# A beta-sheet minibinder for an HPt domain, mutation by mutation

Our starting design was a 65-residue minibinder that laid a five-stranded sheet across the helices of its target, an HPt domain-containing protein from unclassified Anaerolineae. Every structure and every effect on binding you will meet here came from computation, and none was measured.

Target sequence: MNHIDPNALDPYREMMGDEADAFVADILNTYLSNSNQLVNSIETCFASGDIATFTRAAHTLKGNSAMFGAQTLTGLALQLEQAGKTNHLENLQPIIAQLKVEYEIVRQELTELRRTLPG

Starting binder: MKILRAPNNVVLMKKEKDGKKIVFVMYVDDPDSDLPDIVMYRKDGKLYQKEFYTIEEVIKFMESQ

On the first two strands, the binder's Leu4 and Leu12 rested against the target's Pro11 and Met15. In the middle, binder Val25 and Met40 both touched target Met67, while farther along, binder Leu47 met target Asp26 and Ile27. Binder loops reached the target's His59, Lys62 and Lys85.

Each candidate carried one mutation and was compared with the parent sequence, meaning the best design up to that point.

## L47F

Carrying L47F, the binder was predicted to bind better than the parent sequence. On strand 5, leucine had touched the target's Asp26 and Ile27; phenylalanine kept both and also reached target Phe23, probably covering more nonpolar surface with its broad ring. Elsewhere, binder Asp37 gained a hydrogen bond to target His59, and binder Ile38 left target Thr60. The mutation was carried forward.

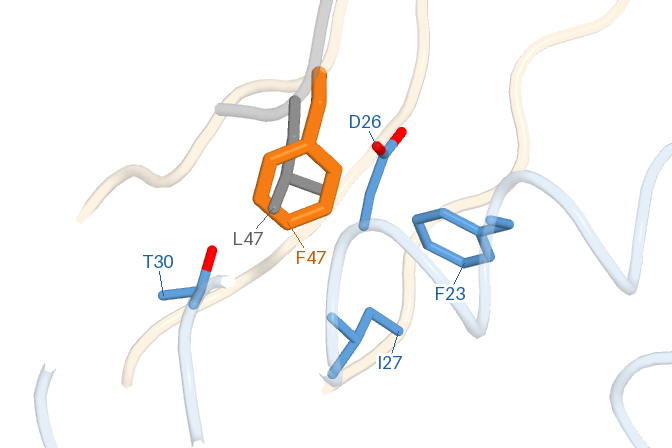
L47F beside target Phe23, Asp26, Ile27 and Thr30, with the old side chain gray, the new one orange and target residues blue. Dashes in these pictures mark polar contacts in a single prediction; the text goes by what most predictions agree on, which may be fewer bonds.

## D29Q

The D29Q variant was predicted to be about as able to bind as its parent, which stayed in place. This loop aspartate had formed a salt bridge with target Lys62, but also sat near the like-charged target Glu81. Glutamine made no lasting contact. Perhaps losing an attraction and a repulsion together came out even.

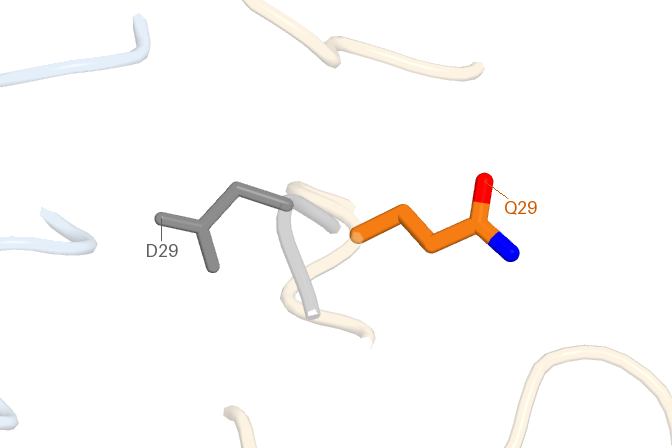
D29Q, with the old binder laid onto the new pose and no target residue near enough to draw.

## D37Q

D37Q was expected to leave binding essentially as it was, and we moved on without it. Glutamine only grazed target His59, giving up the hydrogen bond from strand 4, while binder Ile38 returned to target Thr60. That bond was apparently dispensable.

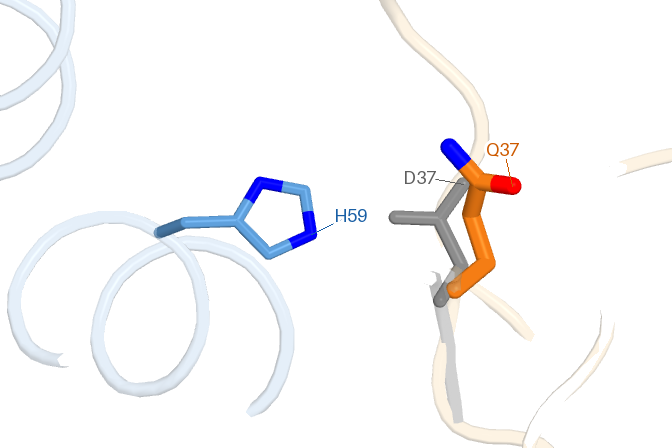
D37Q shown with target His59.

## V23F

For V23F, the prediction read: binds the target better. In the parent, this strand 3 valine touched only target Met16, whereas phenylalanine extended to target Glu19. The longer reach plausibly filled spare room, although contacts also shifted elsewhere: binder Arg42 and Glu51 gained salt bridges to target Glu19 and Arg56, and binder Asn8 and Lys14 lost hydrogen bonds. This candidate, with L47F+V23F, became the parent sequence.

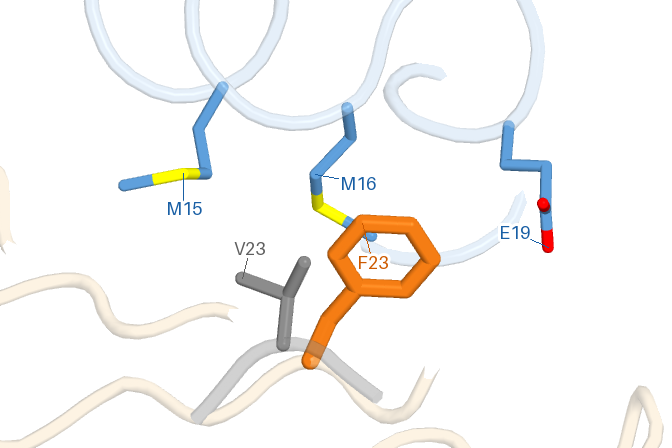
V23F among target Met15, Met16 and Glu19.

## L35D

Predicted binding after L35D was about unchanged, and the parent stood. The loop leucine had leaned on target His59. Aspartate did too, adding a backbone hydrogen bond to it and a contact with target Arg56. But it also brought negative charge near target Glu81, and the extra contacts yielded no net benefit.

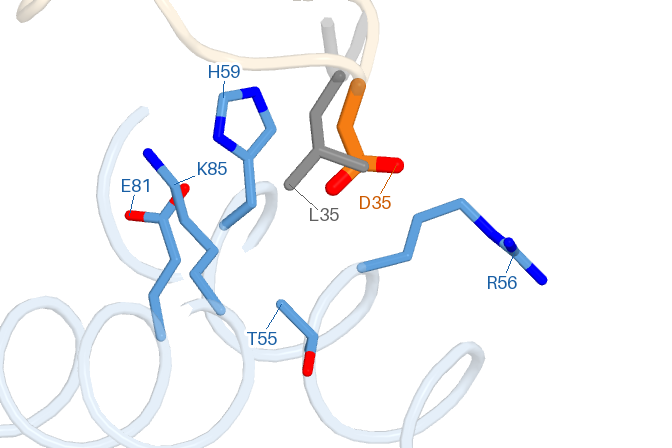
L35D with target Thr55, Arg56, His59, Glu81 and Lys85.

## F23L

Under F23L, the modelled interface became neither appreciably stronger nor weaker. Leucine preserved the contacts with target Met16 and Glu19 and also touched the target's own Phe23. Put that beside the valine result, and binder position 23 seemed to need hydrophobic reach, with the aromatic ring optional. The parent kept its phenylalanine.

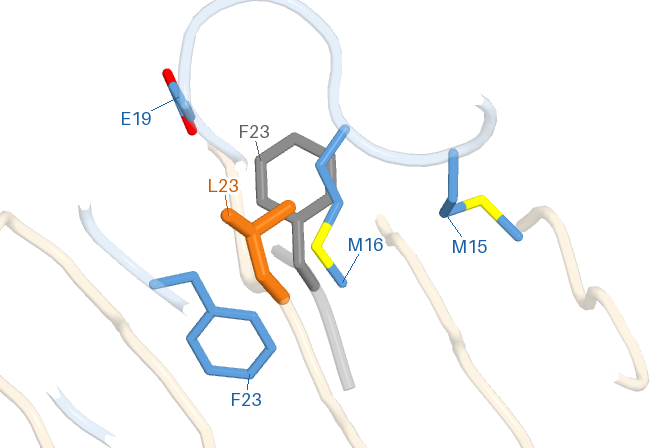
F23L among target Met15, Met16, Glu19 and Phe23.

## M40F

With M40F, the binder was computed to bind better than the parent sequence. On strand 4, methionine had spanned target Ile27 and Met67. Phenylalanine held both and added target Phe23 and Thr30, so a broad, rigid ring probably filled this largely nonpolar patch better than a flexible chain. The gain came even though binder Arg42 lost its salt bridge to target Asp26. Our parent now carried L47F+V23F+M40F.

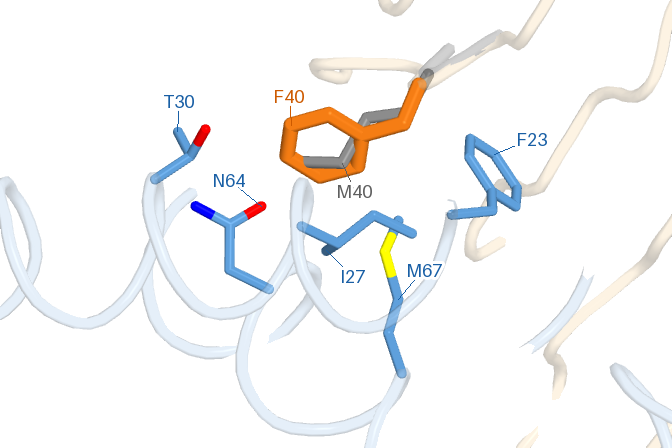
M40F surrounded by target Phe23, Ile27, Thr30, Asn64 and Met67.

## Y27S

The Y27S variant was, by prediction, about as capable of binding as the parent, and was set aside. The strand 3 tyrosine had covered target Lys62, Gly63 and Ala66; serine touched only Gly63, while binder Asn8 moved onto Ala66. Notice that a large ring could touch the target and still seem to contribute little.

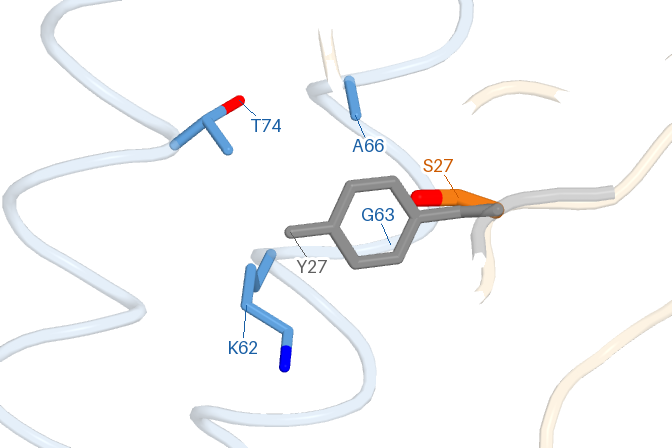
Y27S with target Lys62, Gly63, Ala66 and Thr74.

## D32N

D32N was expected to make no real difference to binding, so it was not retained. Neither side chain at this loop position held a contact with the target, which likely explains why removing the charge mattered so little.

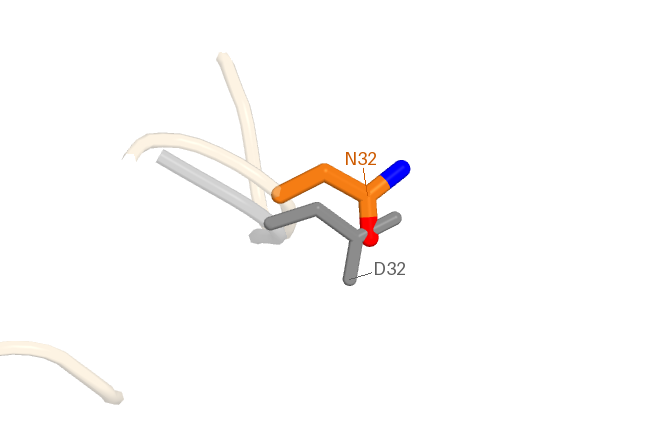
D32N, with no target residue close enough to be drawn.

## K14M

The computed verdict on K14M was that it bound much as before, leaving the parent in place. In that parent, this strand 2 lysine lay against target Met15 and hydrogen-bonded to its backbone. Methionine kept only the packing, which suggests that the bond added little.

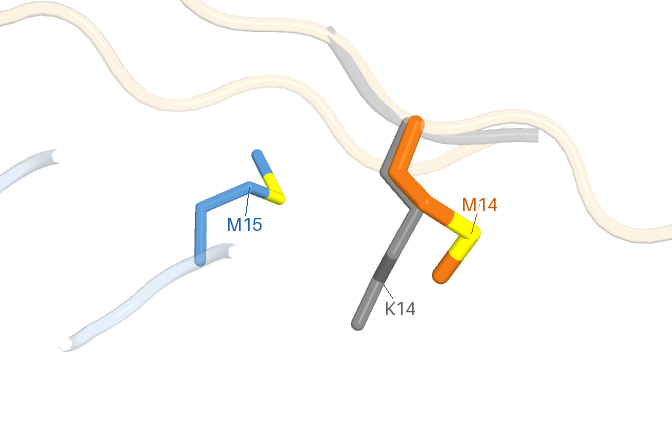
K14M next to target Met15.

## L35T

After L35T, predicted binding again stayed roughly level. Like the earlier aspartate, threonine kept leucine's contact with target His59 and added a backbone hydrogen bond to it and a contact with target Arg56, this time without any charge. So repulsion alone was unlikely to have held the aspartate back; this loop position simply looked tolerant. Leucine stayed.

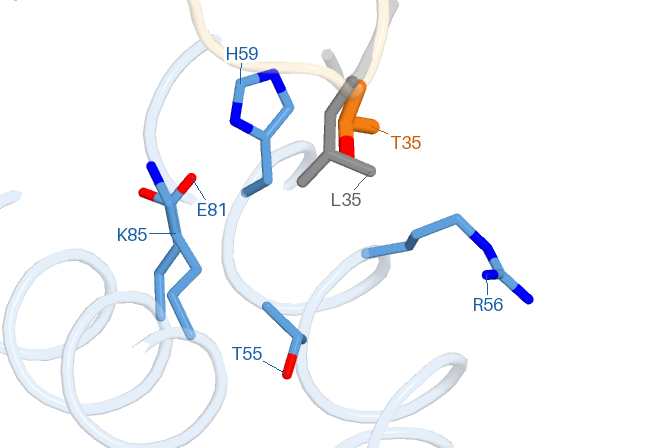
L35T with target Thr55, Arg56, His59, Glu81 and Lys85.

## L12E

Under L12E, the predicted interface became far weaker, and the candidate was dropped. From strand 2, leucine had nestled against target Pro11, Tyr12 and Met15. Glutamate held only Tyr12, and neighbouring binder Leu4 lost target Pro11 and Glu14. A carboxylate is costly to pull out of water, and placing one on this hydrophobic patch probably loosened that edge of the sheet. New polar contacts elsewhere did not make up for it.

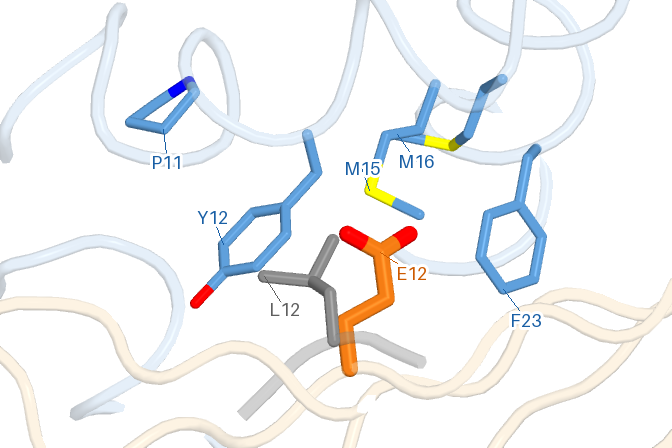
L12E among target Pro11, Tyr12, Met15, Met16 and Phe23.

## F47V

Carrying F47V, the binder was predicted to bind worse than the parent sequence, so Phe47 remained. Valine still touched target Phe23 and Asp26 but fell short of Ile27. Leucine, you will recall, had reached Ile27 and missed Phe23. Of the residues tried, only phenylalanine spanned both, a likely reason for its advantage.

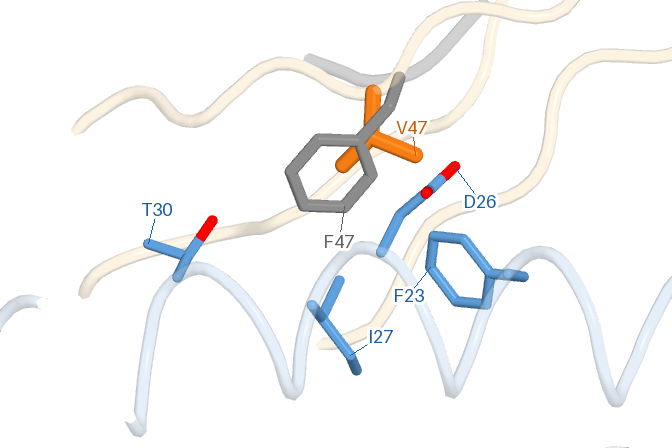
F47V beside target Phe23, Asp26, Ile27 and Thr30.

## R42T

The R42T variant was modelled as about equally able to bind, and the parent was kept. Arginine on strand 4 had touched target Phe23 and formed a salt bridge with target Glu19. Threonine retained only Phe23, but binder Lys21 now paired with Glu19, possibly standing in for the lost charge.

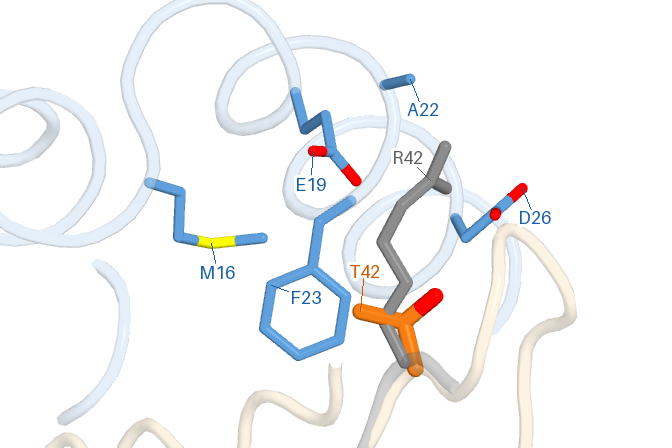
R42T with target Met16, Glu19, Ala22, Phe23 and Asp26.

## F40Y

F40Y was expected to leave binding about where it stood. Tyrosine met the same target residues as phenylalanine: Phe23, Ile27, Thr30 and Met67. The ring appeared to be what counted, with the hydroxyl tolerated but offering no evident gain. We continued with Phe40.

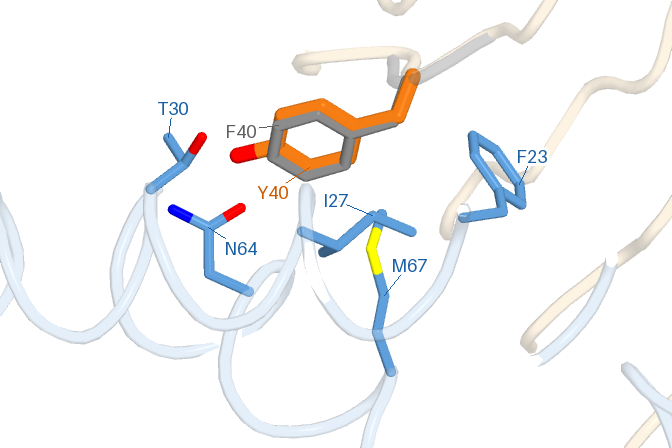
F40Y surrounded by target Phe23, Ile27, Thr30, Asn64 and Met67.

## K2Y

For K2Y, the prediction was no real change in binding, and the mutation was left behind. Lysine on strand 1 had rested on target Met15, which tyrosine merely brushed. Here at the edge of the sheet, an aromatic ring found little to cover.

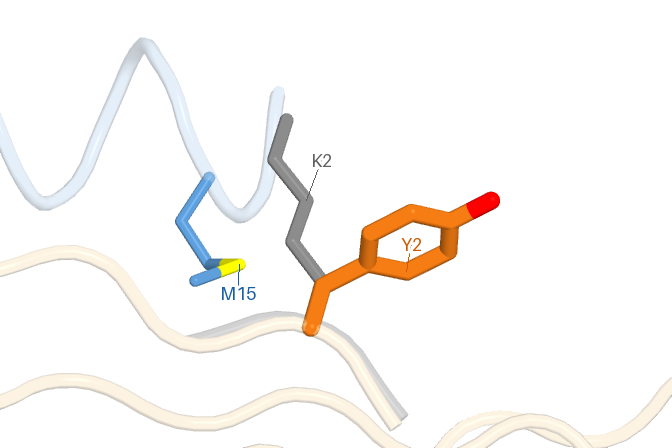
K2Y near target Met15.

## V10W

Predicted binding after V10W was reduced, so the parent kept its valine. That strand 2 residue had touched target Ala66. Tryptophan added target Gly63 and Met67, plus a hydrogen bond to the Gly63 backbone. But look at the rest of the binder: Tyr27 lost target Ala66, and Pro36 lost its backbone hydrogen bond to target His59. The bulky indole may have won its contacts by disturbing the fit around it.

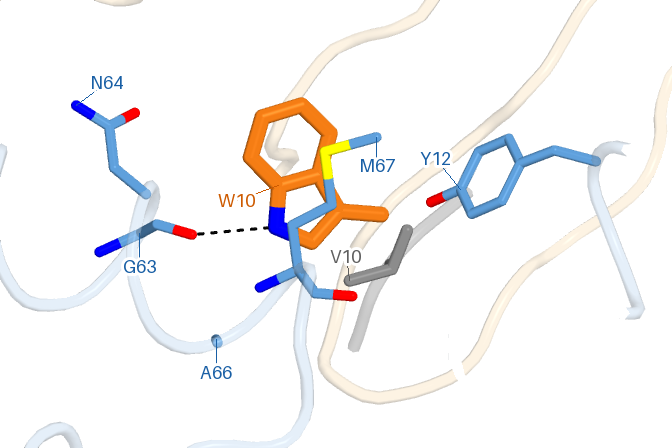
V10W among target Tyr12, Gly63, Asn64, Ala66 and Met67.

## K14R

Under K14R, the computed interface was about as strong as before, and the parent was unchanged. Arginine reproduced lysine's packing against target Met15 and the hydrogen bond to its backbone. Together with the methionine result, this suggested that various long side chains could serve here.

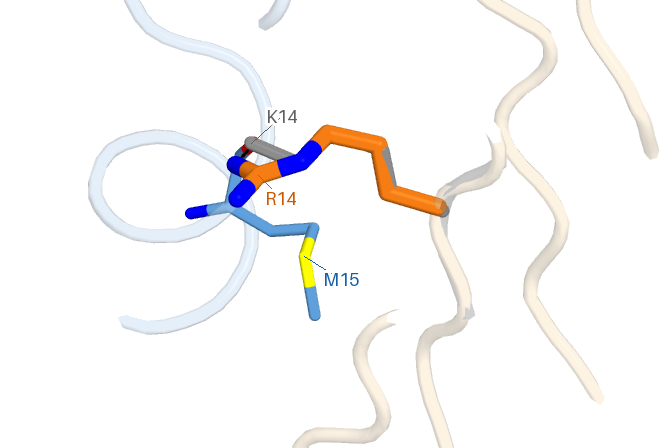
K14R next to target Met15.

## V25L

With V25L, the binder was predicted to bind worse than the parent sequence, and the mutation was discarded. Valine, on strand 3, had fitted against target Tyr12, Phe23 and Met67. Leucine lost Tyr12, while binder Leu12 slipped off target Pro11 and binder Leu4 off target Glu14. Despite some new packing nearby, the longer side chain probably upset a snug fit; valine's beta branching also tends to suit strands.

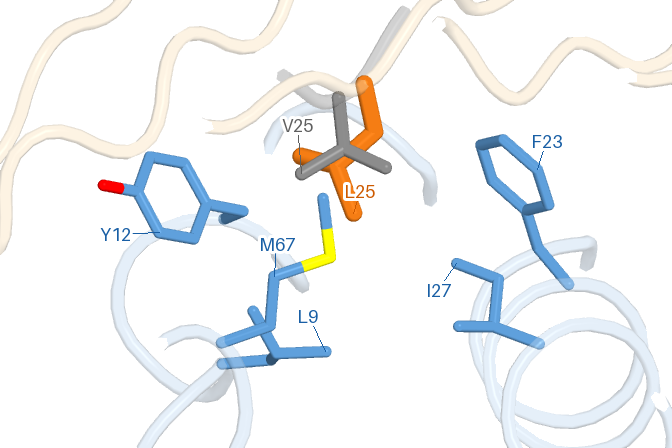
V25L with target Leu9, Tyr12, Phe23, Ile27 and Met67.

## The resulting design

The best design overall carried L47F+V23F+M40F. It was predicted to bind far better than the starting design, with a confidently modelled interface.

Final binder: MKILRAPNNVVLMKKEKDGKKIFFVMYVDDPDSDLPDIVFYRKDGKFYQKEFYTIEEVIKFMESQ

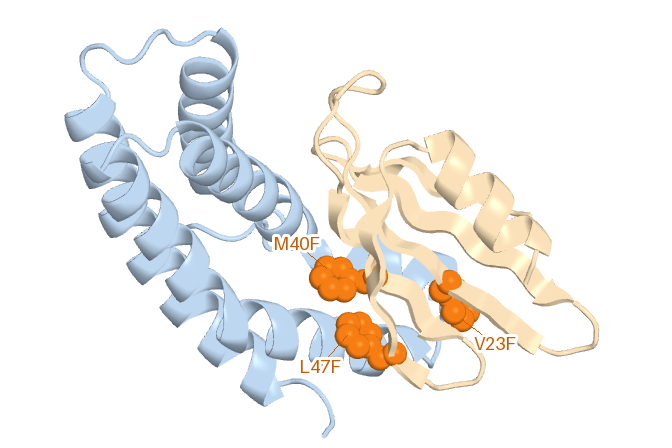
The whole final complex, with the target pale blue, the binder pale orange and the side chains that differ from the start as orange spheres.

## What this target wants from a binder

The predictions favored well-fitted hydrophobic coverage of the target surface running from Pro11, Tyr12, Met15 and Met16 across Phe23 and Ile27 to Met67. On the binder, that meant phenylalanine at position 47 to span target Phe23 and Ile27, phenylalanine or tyrosine at 40 to fill the adjoining patch, and phenylalanine or leucine at 23 to reach along target Met16 and Glu19. They also favored keeping the binder's Leu12 against target Pro11, Tyr12 and Met15, and compact valines at binder positions 10 and 25.

What should you avoid? Above all, the predictions disfavored a negative charge at binder position 12, followed by extra bulk at 10 or 25 and a small side chain at 47. The substitutions tried at binder positions 2, 14, 27, 29, 32, 35, 37 and 42 made little predicted difference, even when hydrogen bonds or salt bridges came and went. The calculations favored filling the available nonpolar space while leaving the snug positions compact.